# A nanobody against a bacterial transketolase C-terminal domain-containing protein

The target is a bacterial transketolase C-terminal domain-containing protein: MTSTDRYQKEEPFKIGKAIKYREGSDITIISTGIMLDESLKAAGELEKQGVSAELLHIHTIKPIDKEAIIASAAKTKHVITVEEHSIIGGLGSAVAEVLSENQPAKLRRIGTNDRFGVSGKMDELLDLFELRAHRIISTANELLGHRVTS

The starting binder is a nanobody, numbered sequentially along its chain: QVQLQESGGGLVQAGGSLRLSCAASGRTSSIAVVGWFRQAPGKEREFVAAISWYPGNTYDADSVKGRFAISRDNAKNTVYLQMNSLKPEDTAVYYCAANYLYYLPIREEDVDYWGQGTQVTVSS

All structures and binding effects here are computed, so however plausible they seem, none has been measured.

## CDR2 and the target strand

Round 1 makes the edit Pro55→Ile in the binder's CDR2. The proline rests against target Glu11 and the strand residues Ile19 and Tyr21. Predicted binding is reduced, and the variant has no reliable placement on the target. Isoleucine is also nonpolar, so the loss may reflect proline's compact shape or its restraint on the backbone.

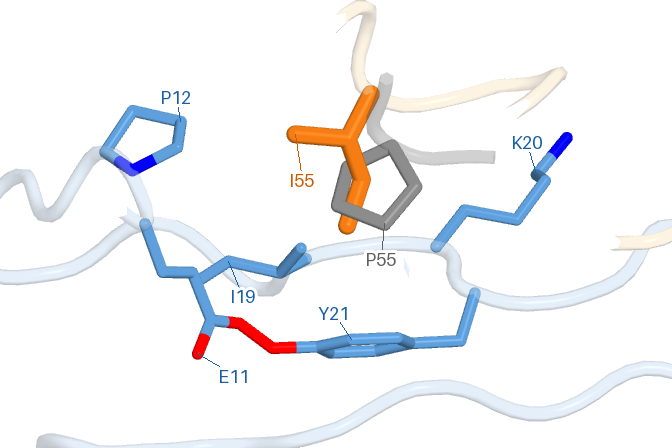
Pro55→Ile near target Glu11, Ile19 and Tyr21, with the old side chain gray, the new one orange and target residues blue. The close-ups each come from a single predicted structure, whose polar contacts are dashed; the text follows the consensus of the predictions, so the two can differ.

## In and around CDR1 and CDR3

Round 2 returns to the starting design and combines Ala32→Tyr in CDR1 with Tyr100→Trp and Tyr102→Ile in CDR3. Ala32 grazes target Arg22. Tyr100 hydrogen-bonds through its backbone to that arginine and lies against the target's helical Glu47 and Lys48, while Tyr102 contacts target Tyr21 and Leu40. The combination reduces predicted binding and leaves the pose uncertain. Crowding or lost aromatic packing could be responsible, but no edit can be singled out.

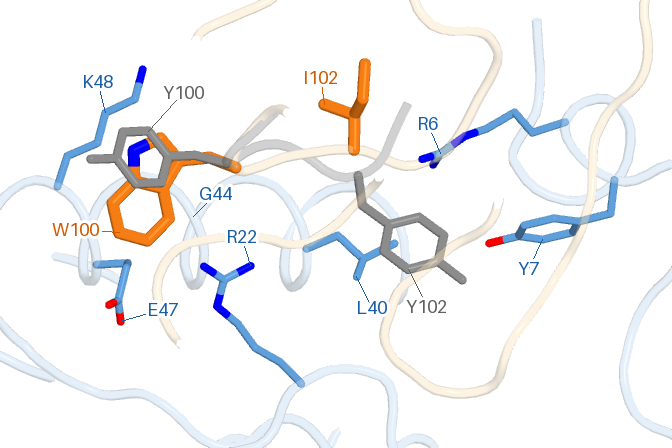
Tyr100→Trp and Tyr102→Ile, overlaid on the earlier pose, near target Arg22, Leu40, Glu47 and Lys48.

Round 3 tries Tyr100→Asp alone, replacing the ring that lies against target Glu47 and Lys48. Predicted binding is reduced, with no dependable model of the complex. One possible reason is repulsion between the new carboxylate and Glu47.

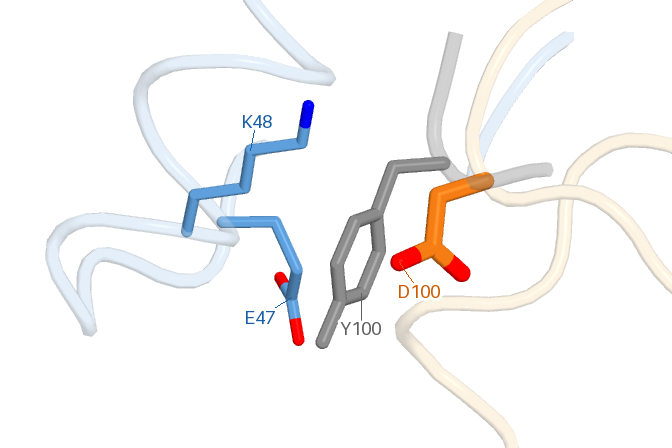
Tyr100→Asp beside target Glu47 and Lys48.

In round 4 the edit is Ser29→Arg, at a CDR1 position that only brushes target Arg22 and Glu47. The result is reduced predicted binding and an unsettled pose. A positive charge may be unwelcome near target Arg22 and the binder's own Arg27, which already forms a salt bridge with target Glu47.

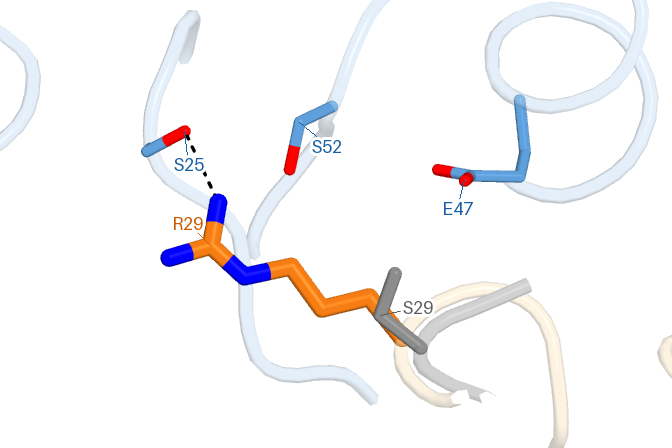
Ser29→Arg with target Ser25, Glu47 and Ser52.

Round 5 tests Leu104→Val in CDR3, where the leucine leans on Tyr7 in a target loop. Predicted binding is reduced, and no trustworthy pose emerges. The shorter valine may fail to reach the ring, or its branching near the backbone may reshape CDR3.

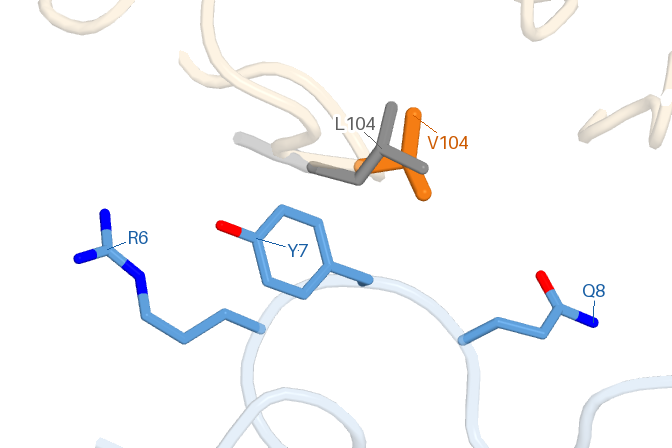
Leu104→Val near target Arg6, Tyr7 and Gln8.

Round 6 makes Val34→Met, at a CDR1 position with no lasting target contact. This reduces predicted binding and leaves the binder's placement in doubt. Interface contacts do not explain the loss, though a longer side chain might disturb the packing beneath the binding loops.

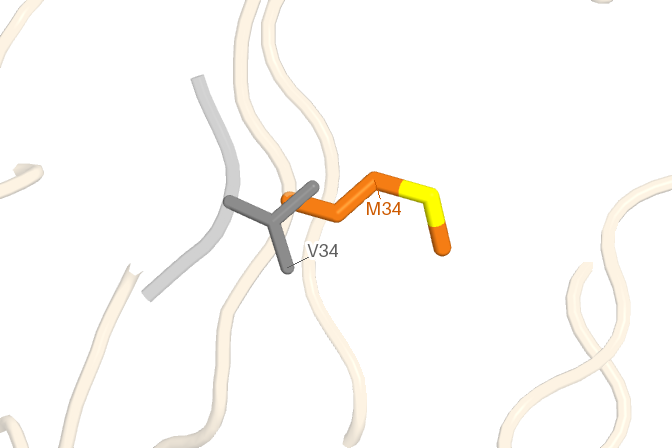
Val34→Met, with no target residue close enough to be drawn.

## The target helix and the neighboring strand

Round 7 brings together Asn57→Asp in CDR2 with Leu101→Tyr and Pro105→Glu in CDR3. Asn57 contacts target Tyr7 and hydrogen-bonds to the backbone of target Glu11. Leu101 sits on Gly44 of the target helix, and Pro105 has no steady partner. Predicted binding is improved, and all three edits are carried forward.

Tyr101 now covers target Gly44, Glu45 and Lys48 and hydrogen-bonds to Glu45. Asp57 gives up the asparagine's contacts and merely grazes target Tyr21, while Glu105 finds no steady partner. A glycine leaves room on a helix surface for a flat ring, which makes Tyr101 a plausible contributor, although the gain belongs to the three edits together.

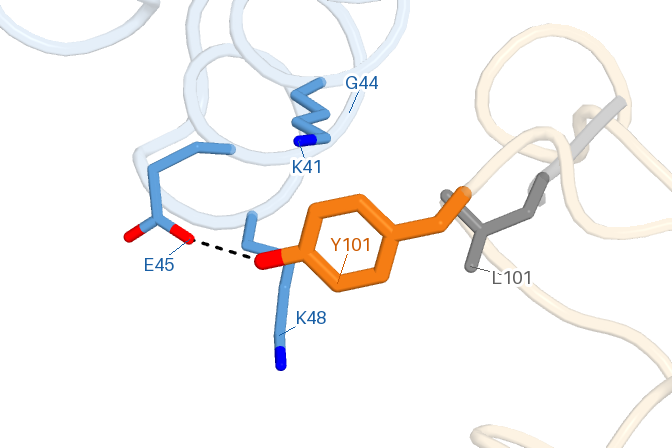
Leu101→Tyr against target Lys41, Gly44, Glu45 and Lys48.

Round 8 applies Pro55→Phe to this new best design so far, in which the proline contacts target Ile19 and Tyr21. Predicted binding is greatly reduced, and the complex cannot be modelled with confidence. As with isoleucine, a larger nonpolar group seems unable to replace proline's shape and rigidity.

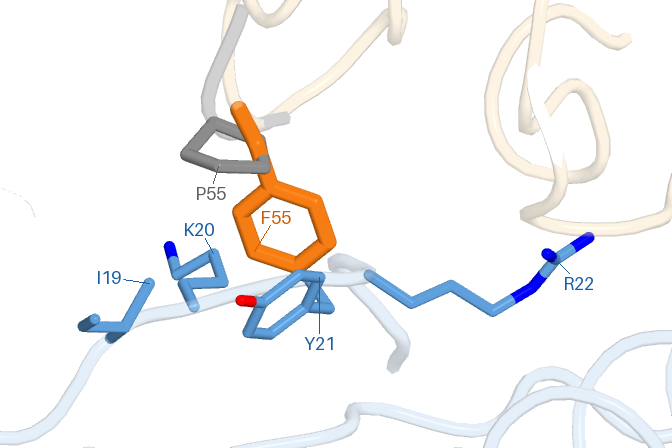
Pro55→Phe, overlaid on the earlier pose, beside target residues Ile19 to Arg22.

Round 9 combines Tyr54→Leu, Asp57→Glu and Tyr100→Ser. In CDR2, Tyr54 lies along target Lys20, Tyr21 and Glu23, hydrogen-bonding to the last, and Asp57 grazes target Tyr21. Tyr100 retains its contacts with target Arg22, Glu47 and Lys48. Predicted binding is essentially unchanged, and the edits are not kept.

Leu54 contacts target Lys20, Tyr21 and Arg22, while Glu57 has no steady partner. Ser100 still touches target Lys48 and preserves the backbone hydrogen bond to Arg22. Neither tyrosine ring appears essential in this combination, which suggests that Asp100 suffered more from its charge than from its small size.

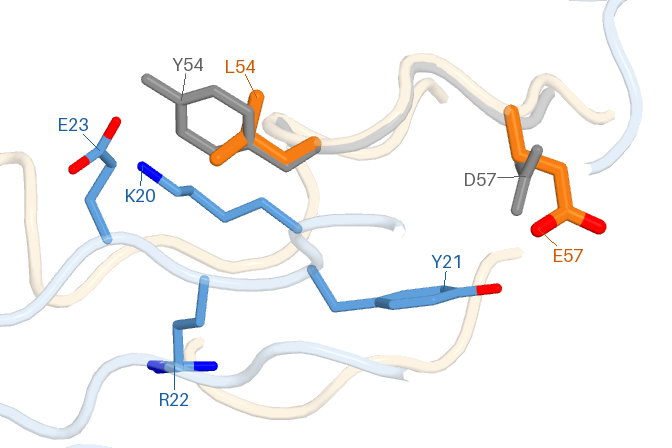
Tyr54→Leu and Asp57→Glu, with target residues Lys20 to Glu23.

Round 10 makes Ser29→Asn, Tyr100→Thr and Tyr102→Val. Ser29 lightly touches target Glu23 and Glu47, Tyr100 spans target Arg22, Glu47 and Lys48, and Tyr102 contacts target Tyr21 and Leu40. Predicted binding is sharply reduced, with no credible pose. Since position 100 has tolerated serine, suspicion falls on the loss of Tyr102, which was also replaced in round 2, but neither round isolates it.

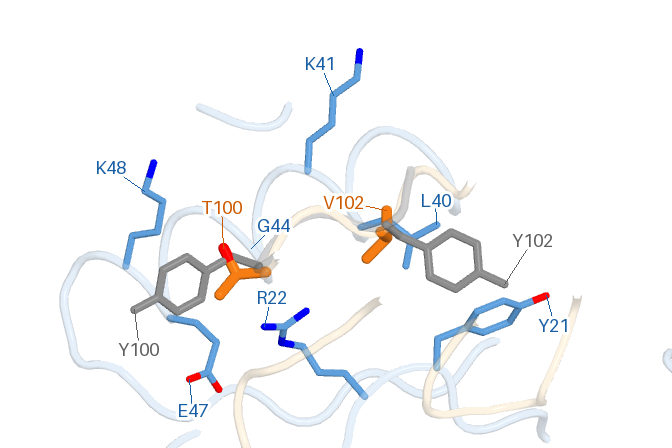
Tyr100→Thr and Tyr102→Val, overlaid on the earlier pose, near target Tyr21, Arg22, Leu40, Glu47 and Lys48.

Round 11 tests Tyr101→His, replacing the ring that covers target Gly44, Glu45 and Lys48 and hydrogen-bonds to Glu45. This leaves predicted binding about the same, so tyrosine stays. Histidine covers the same residues without the hydrogen bond, and elsewhere binder Asp57 gains contact with target Lys9. Covering the helix with a ring may matter more than the bond itself.

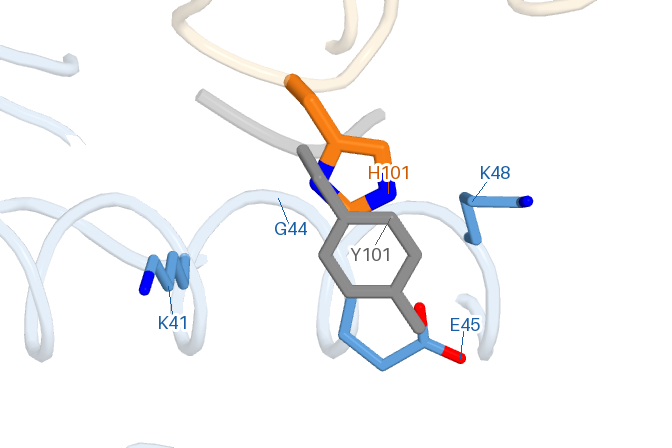
Tyr101→His against target Lys41, Gly44, Glu45 and Lys48.

## Contacts around the target's loops

Round 12 makes Ser29→Phe, where the serine lightly touches target Glu23 and Glu47. Predicted binding is improved, and the edit joins the best design so far. Phe29 only skims target Arg22 and Glu23, so direct contacts do not explain the gain. An uncharged ring might help organize CDR1 in a way that arginine does not.

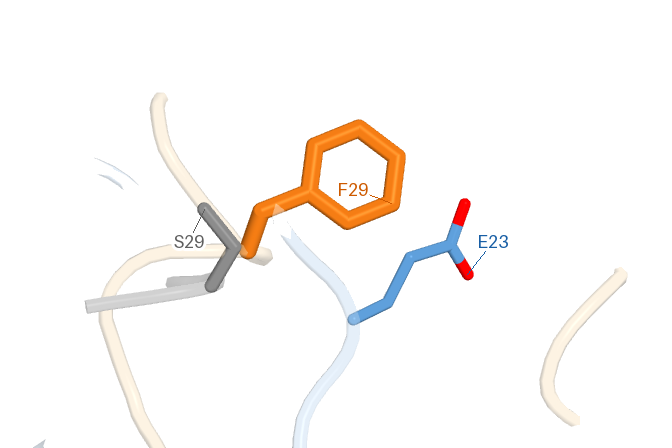
Ser29→Phe near target Glu23.

In round 13, Gly56→Ala adds a methyl group at a CDR2 position that grazes target Glu10. Predicted binding is greatly reduced, and the pose becomes unreliable. Glycine can adopt backbone angles that are unfavorable for alanine, so the turn following binder Pro55 may depend on it.

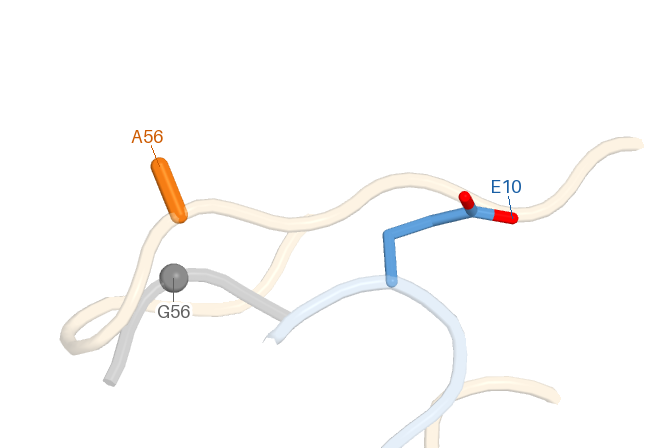
Gly56→Ala near target Glu10.

Round 14 tries Tyr103→Glu in CDR3, where the tyrosine makes only glancing contact with target Tyr7. The edit improves predicted binding and is kept. Glu103 forms a salt bridge with target Arg6 and a hydrogen bond to Tyr7. The likely benefit is that an underused ring gives way to a carboxylate with two suitable partners.

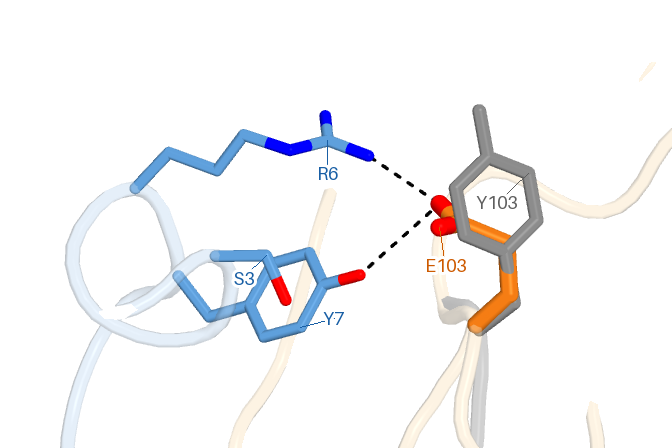
Tyr103→Glu with target Ser3, Arg6 and Tyr7.

Round 15 combines Ser30→Ala, Pro55→Trp and Thr58→Ser. Ser30 contacts target Glu47 and hydrogen-bonds through its backbone to target Arg22. Pro55 rests on target Ile19 and Tyr21, and Thr58 pairs backbone to backbone with target Gln8. Predicted binding is greatly reduced, and no convincing pose remains. Alanine and serine could in principle preserve the backbone bonds, so the earlier losses at position 55 make tryptophan the likeliest cause, though it is not tested alone.

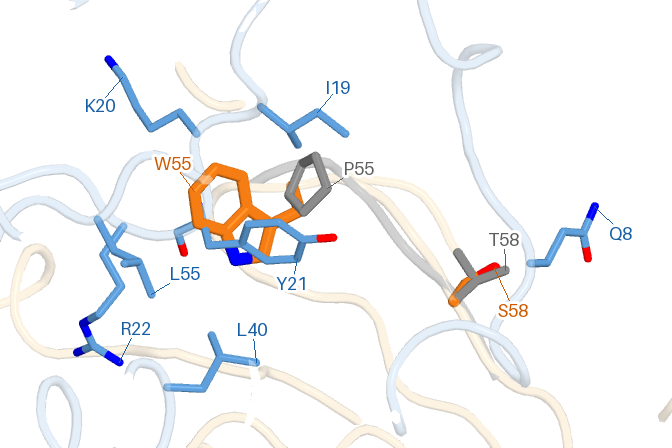
Pro55→Trp and Thr58→Ser, overlaid on the earlier pose, near target Gln8, Ile19 and Tyr21.

## The assembled interface

The best design overall comes from round 14 and carries Ser29→Phe, Asn57→Asp, Leu101→Tyr, Tyr103→Glu and Pro105→Glu: QVQLQESGGGLVQAGGSLRLSCAASGRTFSIAVVGWFRQAPGKEREFVAAISWYPGDTYDADSVKGRFAISRDNAKNTVYLQMNSLKPEDTAVYYCAANYYYELEIREEDVDYWGQGTQVTVSS

Its predicted binding is greatly improved over the start, and its interface is modelled with confidence. Asp57 and Glu105, which had little or no contact when introduced, now form salt bridges with target Lys9 and Arg6, respectively. The binder's framework Arg72 also pairs with target Glu10.

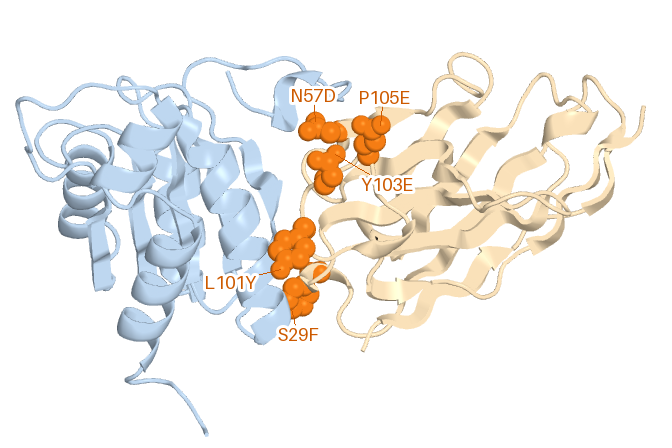
The whole final complex, with the target pale blue, the binder pale orange and side chains that differ from the start as orange spheres.

## What this target wants from a binder

The predictions favor a binder that spans the target's strand, its adjacent helix and the segment around Arg6 and Tyr7. At the strand, they favor binder Pro55 followed by Gly56, with backbone hydrogen bonds from positions 30 and 100 to target Arg22 and from position 58 to target Gln8. Binder Tyr102, against target Tyr21 and Leu40, is probably worth keeping.

At the helix, they favor a ring at binder position 101, either tyrosine or histidine, and retain Arg27 opposite target Glu47. Around target Arg6, Tyr7 and Lys9, they favor acidic binder residues, most clearly Glu103, alongside Leu104. Phenylalanine is preferred at binder position 29, while positions 54 and 100 appear to allow some smaller neutral side chains.

Within the binder, the predictions argue against bulkier replacements for Pro55, alanine at 56, aspartate at 100, arginine at 29, valine at 104 and methionine at 34.